User: The target is an L,D-transpeptidase catalytic domain-containing protein from Alphaproteobacteria: MQLNEIVVEAPGTLHAGDVVMSCRLGRGGVREDKHEGDGATPVGRYALRRVYYRPDREAPPATALPVVALDPGLGWCDDPAHPAYNQPVRLPFPASAETMWREDGLYDLVVVIGHNDDPVVPGAGSAIFMHVAAPEGTPTAGCVALPVEALRALLPRCGLETVLVVASPCSSTPLPPSCVTGKEPE

The starting design is a 68-residue minibinder: MSEETKEFFRKTAKKAKKDEKALKEFVEAFLEYYVPDYNEKQEEWFFKRAKKPKYKKKLLEETLKMIQ

Backbone model:
């Protein structure tokens, strides 16, 4: 049963059809006006592009998404002043780029989503993925993070027609219409 | 990276400062080496950005700095 939508809501709930689970979101909250470095998870509707996996730690995920094995030479350019901003790149790279080959296990499974990638707007954010949650459950820098077993279970239900929806925090408030209650991005 | 590829980048970067055709050649080689899974849309968008003076300067200078 392939999903049409995966819906993420502040402060950290993910709906995959009739399955509801916890997720971790950006320490900057869920925002419509994301900028590079603000720690926010961006409101929007995002295609699922492909899945990277650590072939030394994970079996190739069973999914209808394109699957690509990570290697230590893969980076992600986060330099807003470079034409490759928010693109996967070969390391070492002649600009700022973060490794996708993380030792802490957060990128053992990574779903690339369609945030700021068609077209890329300089400074509007980079490297916003759905990936593995830290065991201690710390907030992300903007990504949507799930426990690894939840992400493994989710991926067989994902395809190129599946959309990740990050909902506006205002849409679920029954009392005041304002979603600004003193919670703001860090 | 081979010395042959480095020499290509050095020579082409000098021309690319003022010559759009050379800039296109530089961009193609850059994408082939550093962004190997790029598609035609990404190439067009990359080149469009690389034509802007500040992005062109960054691209050319940082690449040459790395390959010395």
């Amino acid at each position: 049963m392939q999903l049409n939508e995966i819906v993420v809501e502040a402060p950290g709930t993910l709906h995959a059809g009739d399955v509801v689970m916890s997720c971790r979101l950006g320490r900057g909250g869920v925002r419509e006006d994301k900028h590079e470095g603000d720690g926010a998870t961006p409101v929007g509707r995002y295609a699922l592009r492909r899945v990277y996996y650590r072939p030394d730690r994970e079996a190739p995920p069973a999914t209808a998404l394109p699957v690509v094995a990570l290697d230590p030479g893969l980076g992600w350019c986060d330099d807003p002043a470079h034409p490759a901003y928010n693109q996967p790149v070969r390391l070492p790279f002649p600009a700022s780029a973060e490794t996708m080959w993380r030792e802490d296990g957060l990128y053992d499974l990574v779903v690339v989503i369609g945030h700021n990638d068609d077209p890329v707007v300089p400074g509007a954010g980079s490297a916003i993925f759905m990936h593995v949650a830290a065991p201690e459950g710390t907030p992300t820098a903007g990504c949507v993070a799930l426990p690894v077993e939840a992400l493994r279970a989710l991926l067989p239900r994902c395809g190129l027609e599946t959309v990740l929806v990050v909902a506006s925090p205002c849409s679920s408030t029954p009392l005041p219409p304002s979603c600004v209650t003193g919670k703001e991005p860090e | 990276m081979s010395e042959e590829t480095k020499e290509f980048f050095r020579k082409t970067a000098k021309k690319a400062k003022k010559d759009e055709k050379a800039l296109k050649e530089f961009v193609e080689a850059f994408l082939e080496y550093y962004v190997p899974d790029y598609n035609e849309k990404q190439e067009e968008w990359f080149f469009k950005r690389a034509k802007k003076p500040k992005y062109k300067k960054k691209l050319l200078e940082e690449t040459l700095k790395m390959i010395q």

Where does it sit?

Model: On the target's proline-rich loops around Pro83, Pro94 and Val120, and the strand carrying Arg90. All structures and changes in binding here are computed, not measured.

User: Tighter or looser binding after mutating the binder's tyrosine 33 to glutamate and methionine 66 to histidine?

Model: Tighter, by prediction, so this mutant becomes the current lead. In binder helix 2, Tyr33 packs against the target's Arg90, whereas Glu33 makes a backbone hydrogen bond to it. In helix 4, His66 covers the target's Pro92, Phe93 and Pro94, as methionine does. Either mutation could be responsible.

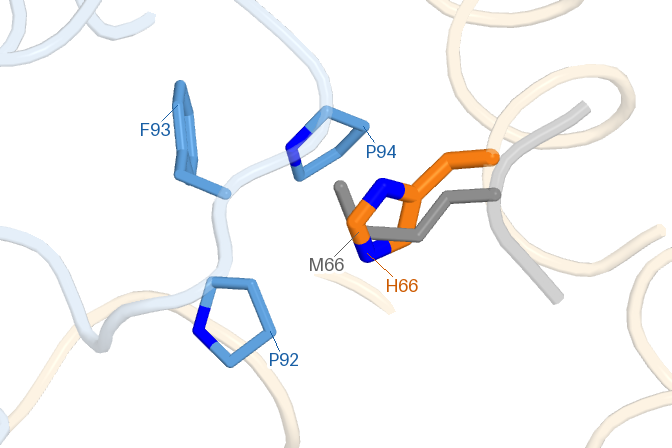
Methionine 66 to histidine beside Pro92, Phe93 and Pro94, with the old side chain gray, the new one orange and target residues blue. These views use one predicted model apiece and draw its polar contacts as dashes; the text follows the consensus of the predictions, so the two can differ.

User: Tell me whether glutamate 32 to tryptophan, lysine 54 to arginine, leucine 59 to threonine and histidine 66 to tryptophan affect binding.

Model: They seem to: predicted binding weakens sharply. In the current lead, Glu32 makes a backbone hydrogen bond to the target's Arg90, Leu59 and His66 rest on target prolines, and Lys54 has no lasting contact. The mutant has no reliable placement, so the cause is unclear.

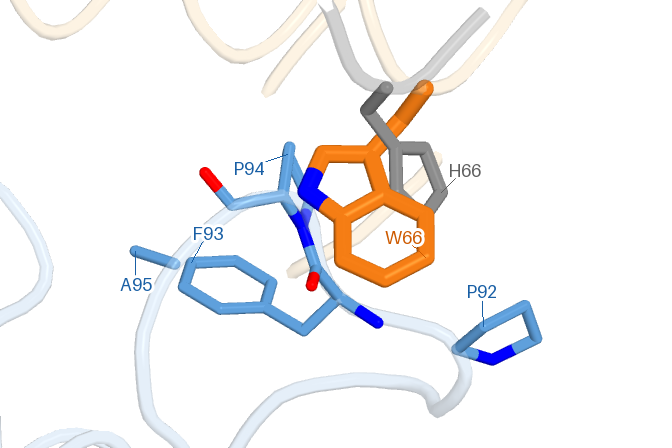
Histidine 66 to tryptophan, with target Pro92 through Ala95.

User: Do tryptophan 45 to glutamine and glutamate 62 to aspartate sacrifice binding strength?

Model: No, predicted strength improves, and both carry forward. In helix 3, Trp45 lies against the target's Val120, while Gln45 only grazes Asp118. The shorter Asp62 settles against the target's Pro94, which Glu62 merely brushes. That packing may help, despite the like charge of target Asp79 nearby.

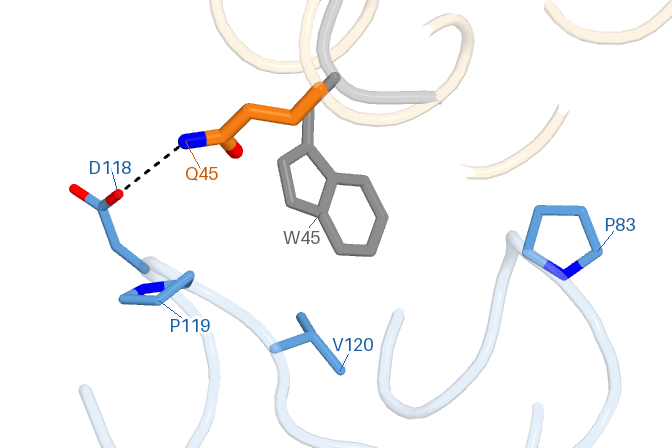
Tryptophan 45 to glutamine, with target Asp118, Pro119 and Val120.

User: Do phenylalanine 30 to methionine and lysine 58 to glutamate leave affinity intact?

Model: No, predicted affinity drops steeply. Phe30 spans the target's His82, Phe93 and Pro94, but Met30 reaches only His82. Glu58 forfeits lysine's salt bridge to target Asp79 and may repel it. Both changes plausibly hurt.

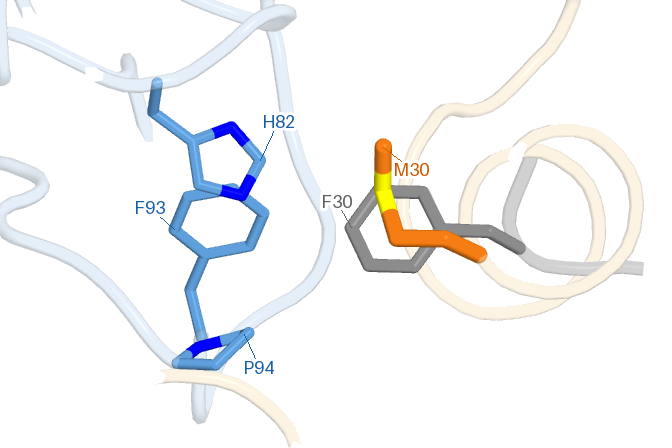
Phenylalanine 30 to methionine, with target His82, Phe93 and Pro94.

User: Claim: phenylalanine 46 to tyrosine with lysine 58 to tyrosine beats the current lead. Agree or disagree?

Model: Disagree; it is predicted to bind far worse. Phe46 lies on the target's Pro83 and Ala84, while Tyr46 keeps only Ala84, perhaps because its hydroxyl fits poorly. Tyr58 retains target Ala81 but loses His82 and the salt bridge.

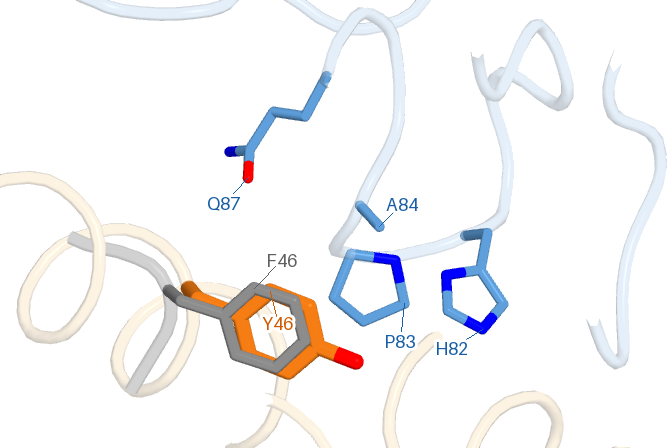
Phenylalanine 46 to tyrosine, with target Pro83, Ala84 and Gln87.

User: Tighter or looser after valine 35 to tyrosine and histidine 66 to tryptophan?

Model: Neither, really, in the prediction, so the current lead stays. In the loop after helix 2, Tyr35 turns valine's faint contacts into packing on the target's Gln87 and Pro88, plus a hydrogen bond to Gln87. Trp66 covers the same patch as histidine but loses its hydrogen bond to target Pro92's backbone. Gains and losses may cancel.

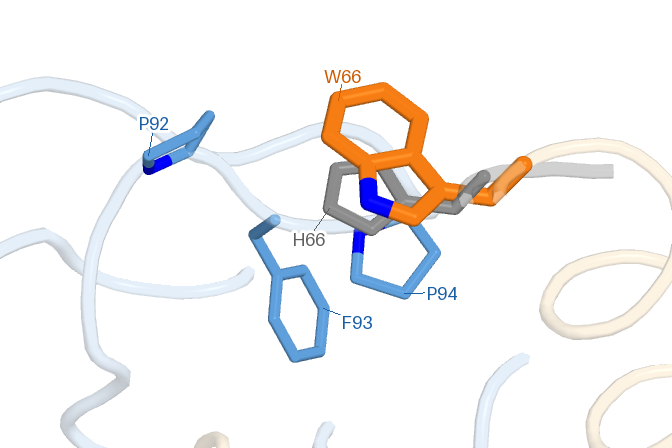
Histidine 66 to tryptophan, with target Pro92, Phe93 and Pro94.

User: Tell me whether phenylalanine 30 to arginine and proline 36 to leucine affect binding.

Model: Apparently so: modelled binding weakens greatly. Phe30's ring contacts and Pro36's packing along target Pro88, Val89 and Arg90 give way to an uncertain pose. A charge in the phenylalanine's largely nonpolar spot could be costly, though leucine's part is unknown.

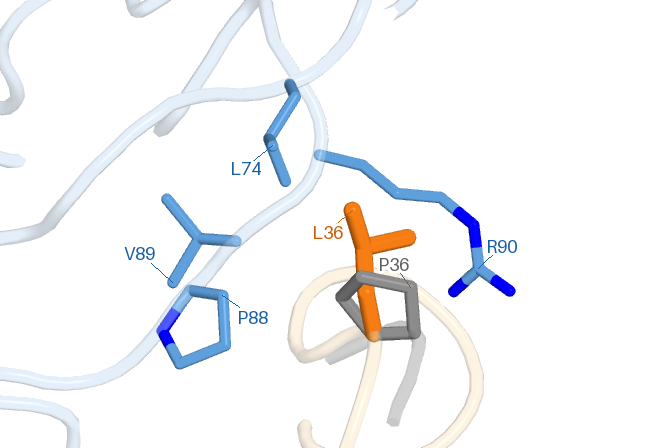
Proline 36 to leucine, with target Leu74, Pro88, Val89 and Arg90.

User: Do valine 35 to methionine, aspartate 37 to glutamate, arginine 49 to glutamate and leucine 59 to glutamine sacrifice strength?

Model: Yes, predicted strength falls. Met35 adds packing on the target's Ala84, Gln87 and Val89, and position 37 still has no steady partner. Glu49 and Gln59 stay against target Pro83, but arginine's hydrogen bond to its backbone disappears. These polar replacements may suit the proline ring poorly.

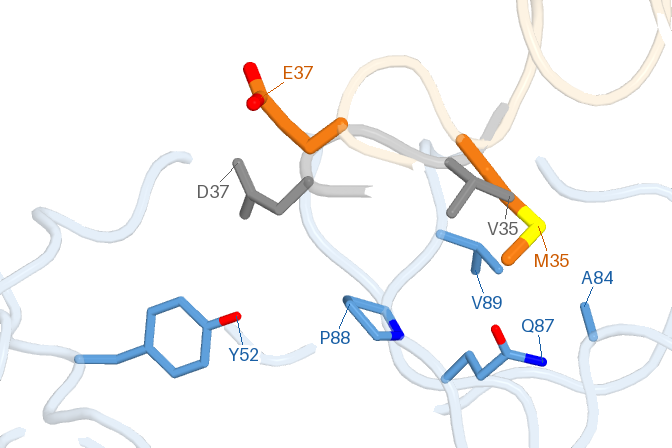
Valine 35 to methionine and aspartate 37 to glutamate, with target Ala84, Gln87 and Val89.

User: Is affinity intact after tyrosine 34 to threonine and threonine 63 to valine?

Model: No, computed affinity drops heavily. Thr34 keeps tyrosine's backbone pairing with the target's Arg90 and its contact with Phe93, but loses Pro94. Position 63 just skims Pro94 either way, so the missing aromatic ring is the likelier cause.

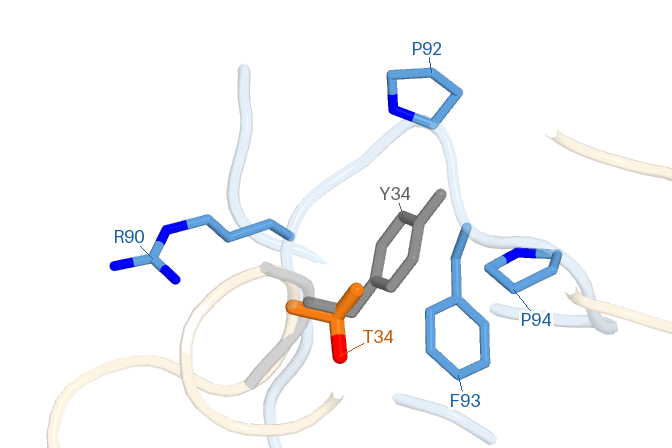
Tyrosine 34 to threonine, with target Arg90, Phe93 and Pro94.

User: Claim: glutamine 45 to tryptophan with aspartate 62 to tryptophan binds better than the current lead. Agree?

Model: Disagree; predicted binding is much worse. Trp45 meets the target's Pro83 instead of grazing Asp118, and Trp62 extends beyond Pro94 onto Pro92 and Phe93. The binder shifts, losing Glu33's hydrogen bond and some of Phe30's and Tyr34's packing. Earlier leads accommodate Trp45, so bulk at 62 is more suspect.

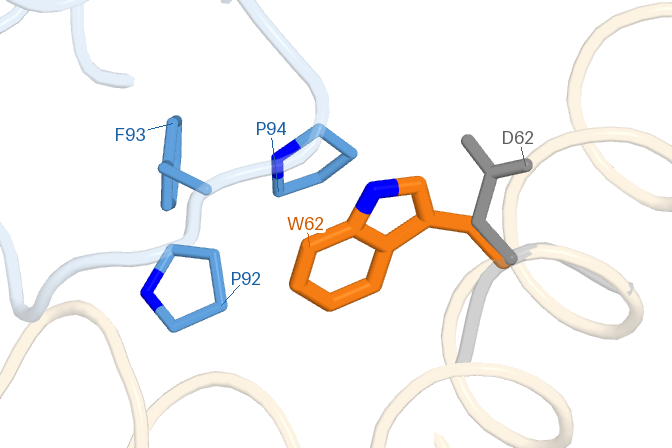
Aspartate 62 to tryptophan by target Pro92, Phe93 and Pro94, with the old binder overlaid on the new pose.

User: Tighter or looser after tyrosine 55 to threonine, lysine 58 to leucine, threonine 63 to leucine and histidine 66 to phenylalanine?

Model: Predicted binding is about the same, and the current lead stands. Thr55 keeps the target's Pro83 but loses Ala81. Leu58 drops the salt bridge yet preserves packing on target Ala81 and His82. Leu63 gains packing on Pro94, and Phe66 covers histidine's patch without its hydrogen bond. The salt bridge thus seems dispensable, at least in this combination.

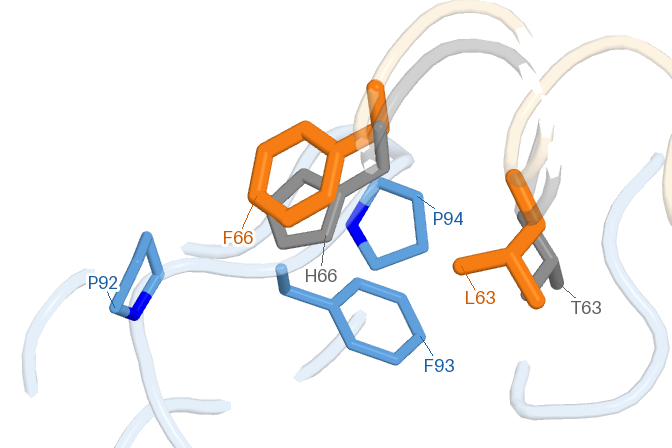
Histidine 66 to phenylalanine and threonine 63 to leucine, with target Pro92, Phe93 and Pro94.

User: Tell me whether lysine 24 to arginine, proline 36 to valine, lysine 48 to glutamate and arginine 49 to isoleucine affect binding.

Model: They seem to: predicted binding improves, making this the current lead. Val36 keeps proline's contacts, adds the target's Leu74, and donates a backbone hydrogen bond to target Pro88, which proline cannot do. Ile49 loses arginine's hydrogen bond but offers target Pro83 a nonpolar partner. Positions 24 and 48 have no stable contacts before or after. Val36 is a plausible contributor, though no mutant isolates it.

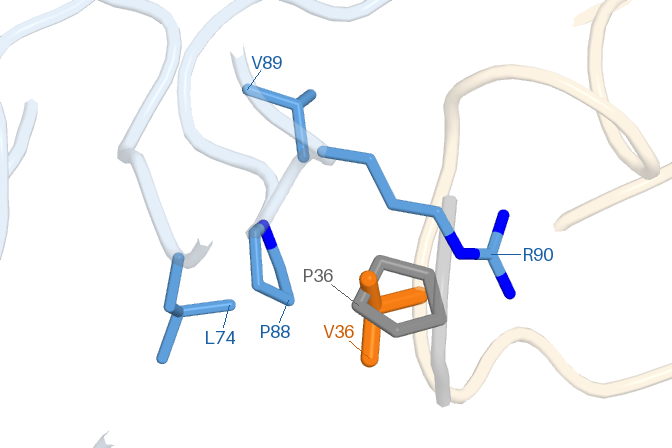
Proline 36 to valine, with target Leu74, Pro88, Val89 and Arg90.

User: Do phenylalanine 30 to leucine and leucine 31 to alanine sacrifice strength?

Model: Yes, the prediction is weaker. Leu30 loses the target's Phe93 and hardly reaches His82 and Pro94, while Ala31 gives up a faint contact with Arg90. Hydrophobicity alone seems unable to replace the ring.

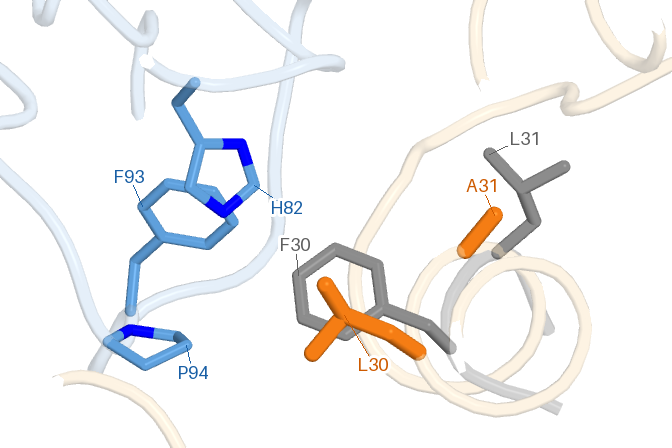
Phenylalanine 30 to leucine and leucine 31 to alanine, with target His82, Phe93 and Pro94.

User: Do glutamate 33 to aspartate, phenylalanine 46 to arginine, lysine 58 to glutamate and leucine 59 to phenylalanine leave affinity intact?

Model: No, expected affinity drops. Asp33 keeps the backbone bond to the target's Arg90. Arg46 adds hydrogen bonds to target Gln87 and the backbones of Pro83 and Tyr85, and Phe59 adds packing on His82. Those gains may be outweighed by Glu58, which loses the salt bridge and most of lysine's packing.

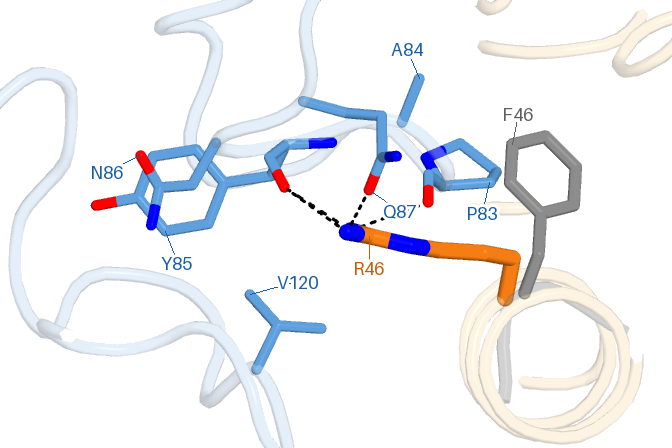
Phenylalanine 46 to arginine, with target Pro83, Tyr85, Gln87 and Val120.

User: Claim: isoleucine 49 to glutamate with leucine 59 to glutamine beats the current lead. Agree or disagree?

Model: Disagree; it is predicted to bind much worse. Both still touch the target's Pro83, but the binder's Ala50, Tyr55 and Lys58 lose packing nearby. As in the earlier mutant with this pair, polar groups against the proline seem costly.

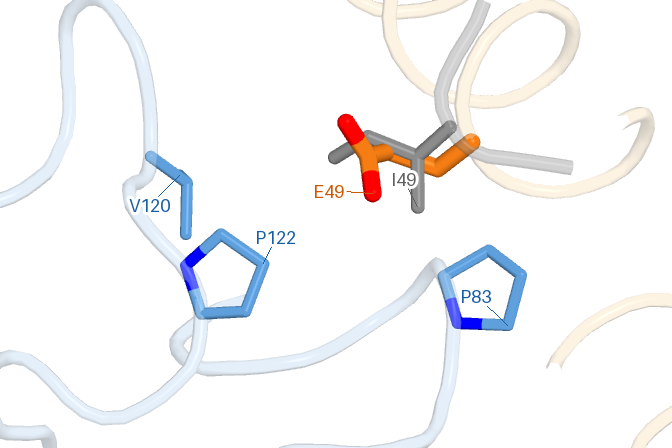
Isoleucine 49 to glutamate, with target Pro83, Val120 and Pro122.

User: Which design is best overall?

Model: The lead carrying Arg24, Glu33, Val36, Gln45, Glu48, Ile49, Asp62 and His66. It is predicted to bind far better than the start, with a confidently modelled interface: MSEETKEFFRKTAKKAKKDEKALREFVEAFLEEYVVDYNEKQEEQFFEIAKKPKYKKKLLEDTLKHIQ

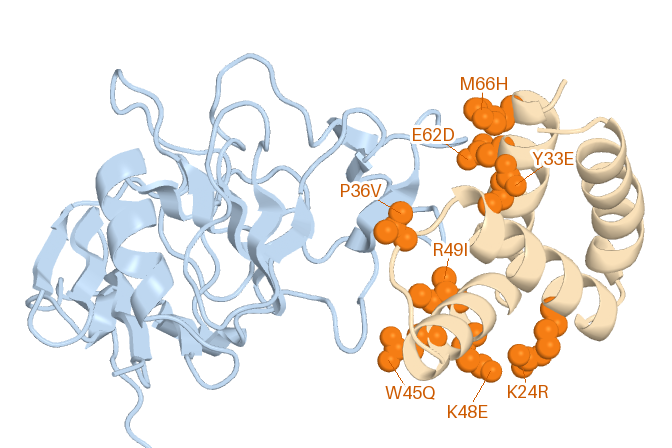
The final complex, with the target pale blue, the binder pale orange and side chains that differ from the start as orange spheres.

User: What does this target want from a binder?

Model: The predictions favor aromatic rings at binder positions 30 and 34, against the target's Phe93 and Pro94, with histidine or another ring tolerated at 66. Binder residues 32 to 36 should offer backbone hydrogen bonds to target Pro88 and Arg90, with valine fitting well at 36. Target Pro83 appears to prefer nonpolar neighbors, here Phe46, Ile49 and Leu59. Position 58 suits a side chain that packs on target Ala81 and His82, such as lysine, which also pairs with Asp79.

The predictions disfavor losing the rings at 30 or 34, glutamate at 58, tryptophan at 62, and glutamate at 49 paired with glutamine at 59. Every mutant combines mutations, so these preferences remain inferences.